Engineer: The target is a bacterial GGDEF domain-containing protein: MAKIIPLEYLETVVEHSISNMKRIKKELALAEVIESVHFISLAILNINLNTKEYADDFTKTIGGVLRDSDIICAKNGFIYLFLPGTNFEGVMDIMNDFKEFYDGIFDYVVAAYLLSDIKNTARILPDLRKLASDKGWKV

The starting nanobody, numbered sequentially along its chain, is: QVQLVESGGGLVQPGRSLRLSCAASGYPIGNKLIAWYRQAPGKQRELVASIFGIDATKYADSVKGRFTISRDNGKNTVYLQMNSLKPEDTAVYYCNVRRSNYWGQGTQVTVSS

Analyst: Every structure and outcome here is a computed view of the interface, not a laboratory measurement.

Engineer: How do the nanobody swaps Leu33 to His, Ser50 to Trp and Ile54 to Gln affect binding?

Analyst: Negatively, the prediction says. Leu33 in CDR1 lies against the target's Asp97, Glu100 and Phe101. In CDR2, Ser50 meets target Phe101, and Ile54 meets Met1 and Gly64. The variant has no reliable placement; lost hydrophobic contact or tryptophan's bulk could be responsible.

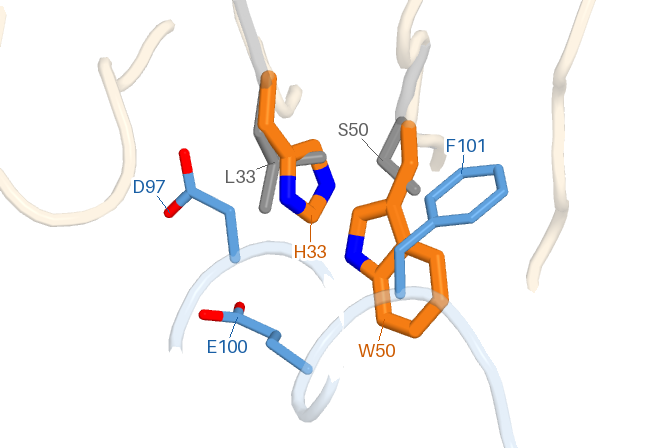
Leu33 to His and Ser50 to Trp, overlaid on the earlier pose near target Asp97, Glu100 and Phe101, with old side chains gray, new ones orange and target residues blue. The close-ups each come from a single predicted structure, whose polar contacts are dashed; a bond that most other predictions lack is treated as absent in the text.

Engineer: Do Leu33 to Arg and Ala56 to Val loosen the hold?

Analyst: Yes, the predicted hold is greatly reduced. Both original residues touch the target's Phe101. Arginine might suit the nearby acids, but it may cover that ring poorly, and valine may crowd it. No dependable pose emerges to settle this.

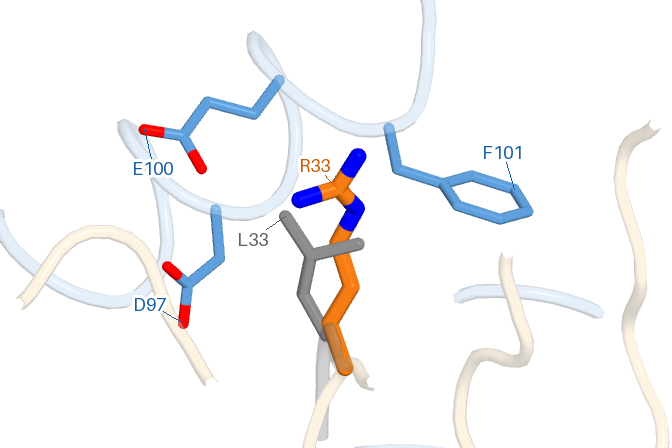
Leu33 to Arg beside target Asp97, Glu100 and Phe101.

Engineer: Do Asn31 to Gln, Leu33 to Arg and Lys58 to Leu make the binder less effective?

Analyst: Yes, far less in the model, which cannot place it confidently. Asn31 hydrogen-bonds to the target's Gly64 backbone, and glutamine may overreach. Leucine cannot keep Lys58's salt bridge to target Asp103, and Leu33's packing is disturbed too.

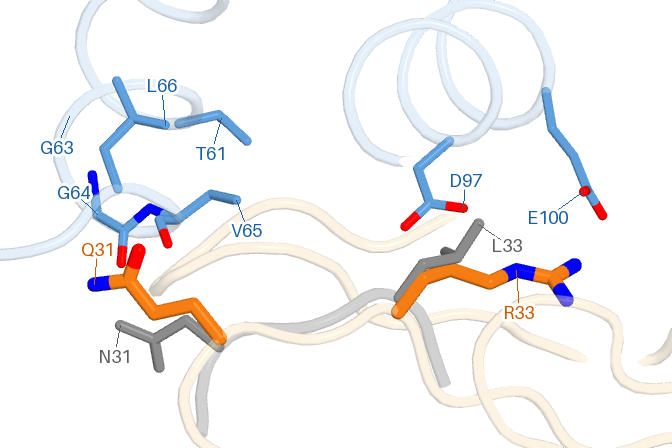
Leu33 to Arg and Asn31 to Gln, overlaid on the earlier pose near target Gly64, Asp97 and Glu100.

Engineer: What is the impact of Leu33 to Tyr and Phe52 to His?

Analyst: Strongly negative, by prediction, with no clear pose. Phe52 in CDR2 sits among the target's Thr61, Val65, Asp97, Phe98 and Phe101, a largely hydrophobic patch. Histidine may be too polar there, and tyrosine too large at 33.

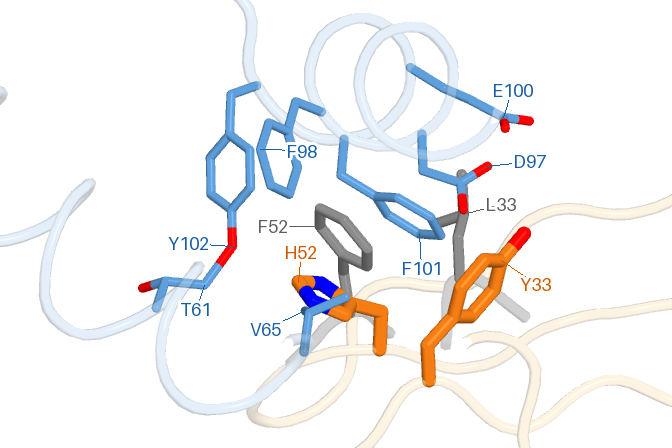
Phe52 to His and Leu33 to Tyr near target Val65, Phe98 and Phe101.

Engineer: Is the hold reduced by Ser50 to Asn, Gly53 to Leu and Thr57 to Asp?

Analyst: Yes, sharply, and the modelled placement becomes uncertain. Ser50 rests on target Phe101, while Thr57 only grazes it and Gly53 brushes Thr61 and Val65. Such light contacts explain little, though CDR2 may need glycine's flexibility.

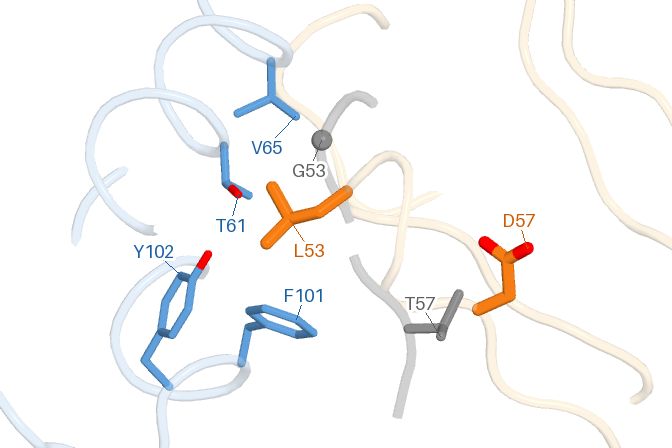
Gly53 to Leu and Thr57 to Asp near target Thr61, Val65 and Phe101.

Engineer: Is the binder less effective with Phe52 to Tyr, Ile54 to Leu and Arg99 to Ser?

Analyst: Yes, it is predicted to be less effective, without a trustworthy pose. Tyrosine brings a hydroxyl to the hydrophobic patch, and leucine reshapes the side chain facing target Met1 and Gly64. In CDR3, serine gives up Arg99's salt bridge to target Asp93. Their effects cannot be separated.

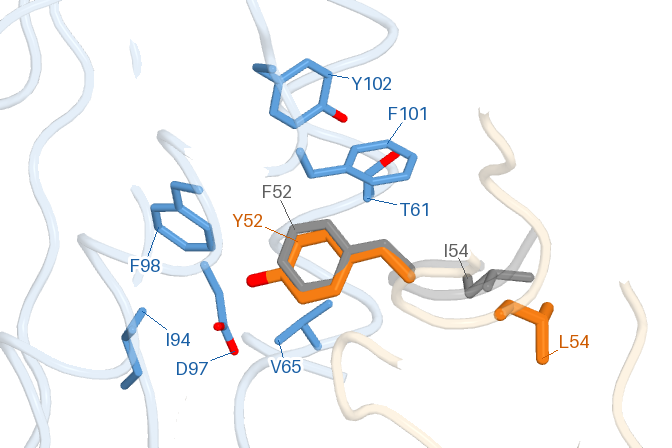
Phe52 to Tyr and Ile54 to Leu, with target Thr61, Val65, Phe98 and Phe101.

Engineer: How would you describe the impact of Phe52 to Arg and Arg98 to Gln?

Analyst: Very negative, the prediction suggests. Arg98 in CDR3 forms salt bridges with the target's Asp97 and Glu100, which neutral glutamine cannot. Arginine at 52 would put charge among hydrophobic residues, which is usually costly. The new arrangement is unresolved.

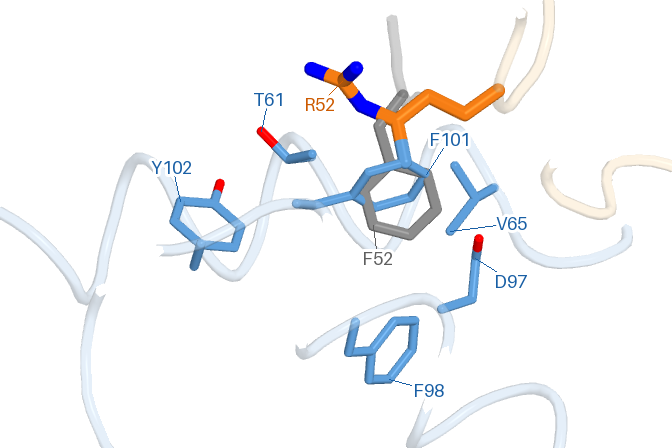
Phe52 to Arg near target Val65, Asp97, Phe98 and Phe101.

Engineer: Do Phe52 to Thr and Arg98 to Ser weaken the hold?

Analyst: Yes, the computed hold is much weaker, with no convincing pose. Both side chains shrink, so threonine may leave the hydrophobic patch underfilled while serine falls short of target Asp97 and Glu100.

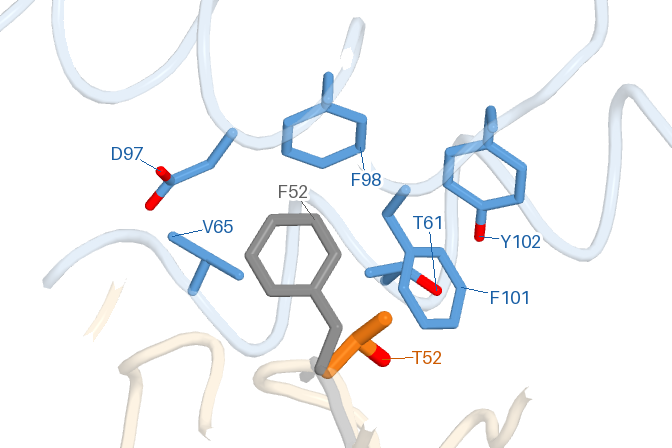
Phe52 to Thr, overlaid on the earlier pose near target Val65, Phe98 and Phe101.

Engineer: Do Thr57 to Ile and Arg98 to Tyr render the binder less effective?

Analyst: Yes, much less, as modelled. Isoleucine enlarges a residue at the fringe of target Phe101, and tyrosine replaces Arg98's salt bridges with a bulky ring. Without a settled pose, the cause stays open.

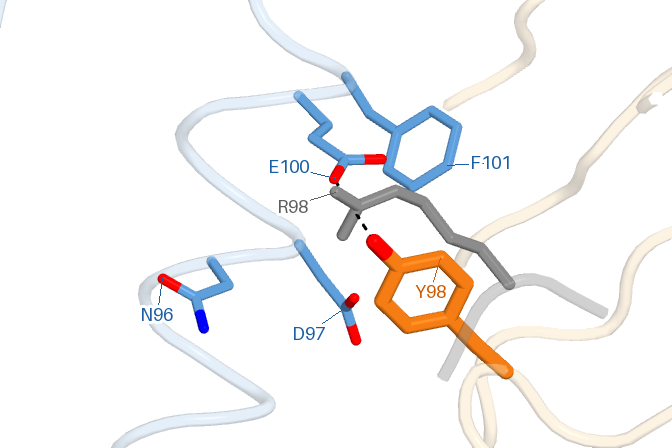
Arg98 to Tyr near target Asn96, Asp97 and Glu100.

Engineer: What do Phe52 to Met and Arg98 to Gln do to binding?

Analyst: The predicted effect is negative. Met52 keeps the target's Val65, Asp97, Phe98 and Phe101 but loses Thr61. Gln98 touches Glu100 without either salt bridge, and the binder's Asp55 loses its bridge to target Lys60. Still, this fares less badly than Arg52 with the same Gln98, suggesting that 52 prefers a hydrophobic residue.

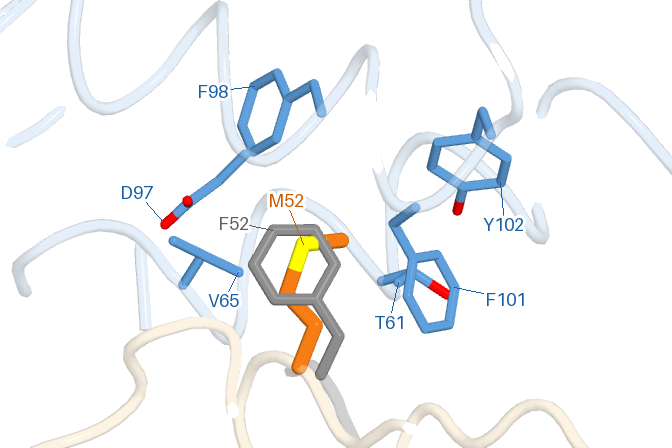
Phe52 to Met among target Val65, Asp97, Phe98 and Phe101.

Engineer: Does the hold slacken with Phe52 to Tyr and Lys58 to Asp?

Analyst: Yes, severely in the prediction, and the pose is uncertain. Lys58 lies against target Phe101 and pairs with Asp103, which aspartate would probably repel. Tyrosine's hydroxyl may add to the cost.

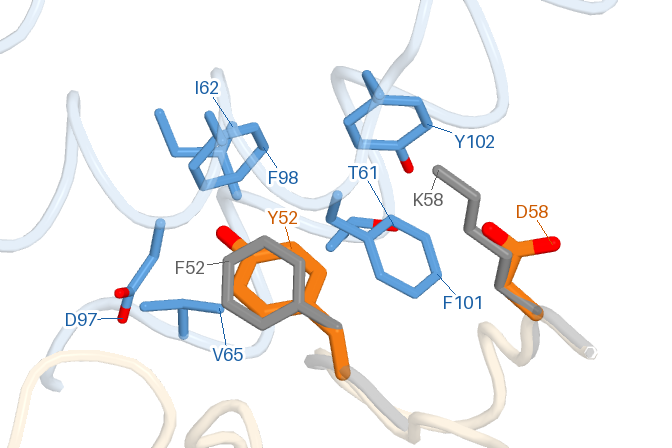
Phe52 to Tyr and Lys58 to Asp, overlaid on the earlier pose near target Val65, Phe98 and Phe101.

Engineer: Do Gly53 to Met, Ile54 to Leu and Arg98 to Asn make it less effective?

Analyst: Yes, it is expected to be far less effective. Methionine and leucine may distort CDR2 beside the target's Thr61, Gly64 and Val65, while asparagine forfeits Arg98's charge pairing. No firm placement confirms either explanation, and the starting design remains the current lead.

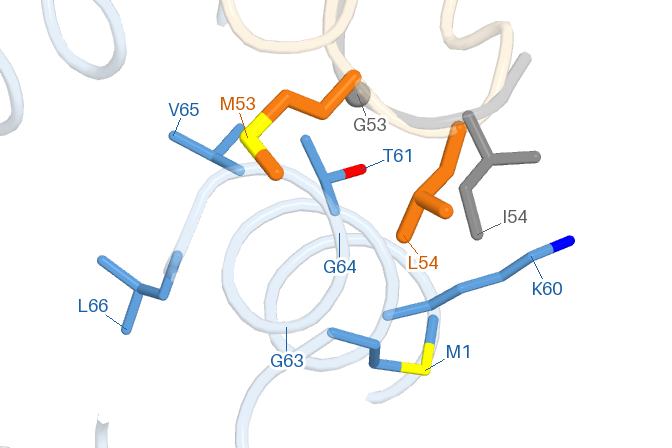
Ile54 to Leu and Gly53 to Met, overlaid on the earlier pose near target Met1, Thr61, Gly64 and Val65.

Engineer: What is the impact of Phe52 to Leu, Arg98 to His and Arg99 to Asn?

Analyst: Strongly positive, by prediction, and this variant becomes the current lead. Leu52 keeps the target's Thr61, Val65, Phe98 and Phe101 but leaves Asp97. His98 hydrogen-bonds to Asp97 and rests against it and Glu100, while Asn99 only skims Asp93 and Asn96. Elsewhere, the binder's Lys32 gains salt bridges to Asp93 and Asp97, and Asn31 reaches Val65.

So neither arginine nor the ring at 52 is essential. Smaller residues may let the loops seat better, but no single swap can take the credit.

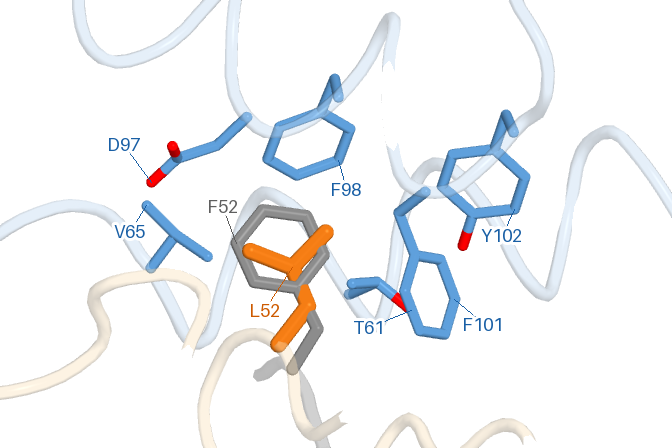
Phe52 to Leu among target Thr61, Val65, Phe98 and Phe101.

Engineer: On that lead, do Pro28 to Ile and Ser100 to Lys reduce the hold?

Analyst: No, the predicted hold becomes firmer, and both carry into the current lead. Position 28 in CDR1 has no lasting target contact before or after. Ser100 has none either, but Lys100 forms salt bridges with the target's Glu89 and Asp93. Asn99 now lies against Asp93 and Asp97, hydrogen-bonding to the latter, although Lys32's bridges and Asn31's Val65 contact disappear. Lysine's reach to those acids plausibly helps, but it is not tested alone.

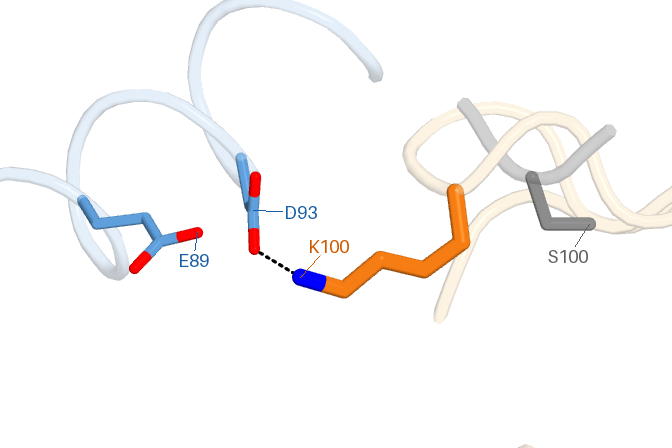
Ser100 to Lys beside target Glu89 and Asp93.

Engineer: Do Asn31 to Ile, Lys58 to Met and Asn99 to Leu leave the binder less effective?

Analyst: Yes, far less in the model, with no reliable pose. Hydrophobic side chains cannot reproduce Asn31's hydrogen bond to the target's Gly64 backbone, Lys58's links to the Phe101 backbone and Asp103, or Asn99's bond to Asp97. That combined loss may explain it.

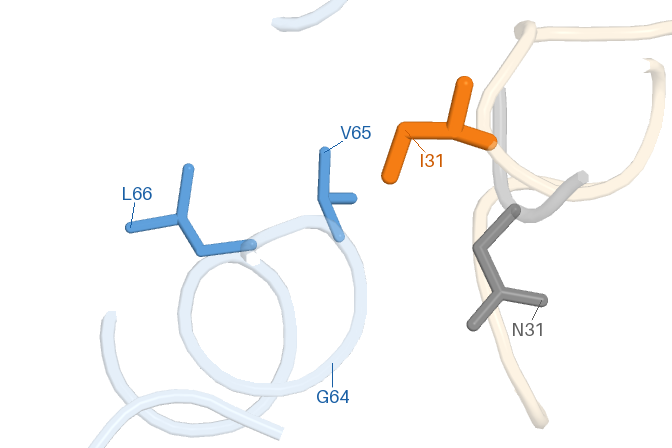
Asn31 to Ile, overlaid on the earlier pose near target Gly64, Val65 and Leu66.

Engineer: How do Leu52 to Lys, Asp55 to Asn and Ala56 to Val affect binding?

Analyst: Very negatively, the prediction says, and the placement is unclear. Lysine would bring charge into Leu52's hydrophobic patch, asparagine cannot keep the salt bridge to target Lys60, and valine may crowd Thr61 and Phe101, where Ala56 fits. None is carried forward.

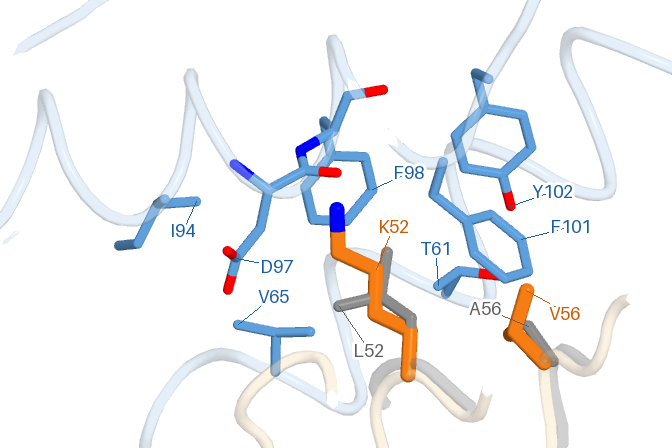
Leu52 to Lys and Ala56 to Val, overlaid on the earlier pose near target Thr61, Val65, Phe98 and Phe101.

Engineer: Which design is best overall?

Analyst: The one with Ile28, Leu52, His98, Asn99 and Lys100. It is predicted to be far better than the start, with moderate confidence in its interface: QVQLVESGGGLVQPGRSLRLSCAASGYIIGNKLIAWYRQAPGKQRELVASILGIDATKYADSVKGRFTISRDNGKNTVYLQMNSLKPEDTAVYYCNVHNKNYWGQGTQVTVSS

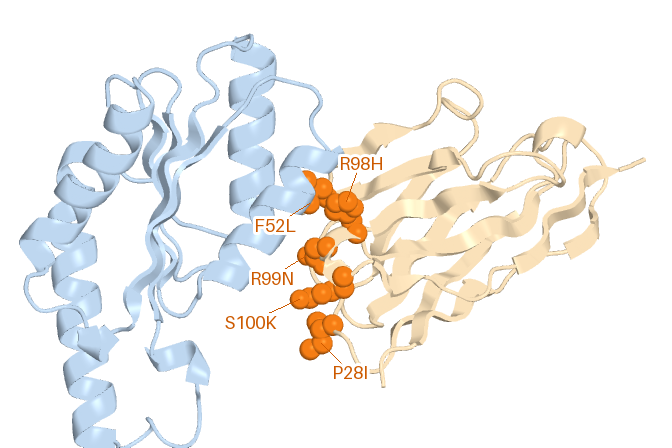
The final complex, with the target pale blue, the binder pale orange and side chains that differ from the start as orange spheres.

Engineer: What does this target want from a binder?

Analyst: The predictions favor hydrophobic contact on its helices, surrounded by polar partners. Binder Leu52 covers target Thr61, Val65, Phe98 and Phe101, supported by Leu33 and a small Ala56, while Ile54 meets Met1 and Gly64. Around them, Asn31 bonds to the Gly64 backbone, Asp55 pairs with Lys60, and Lys58 with Asp103. Along the target's acidic stretch from Glu89 to Glu100, they favor hydrogen-bonding His98 and Asn99 with a positive Lys100.

They disfavor variants with polar or charged residues at 52, bulk at 53 or 56, or replacements for Leu33 or Lys58. Since every swap comes with others, these preferences remain inferences.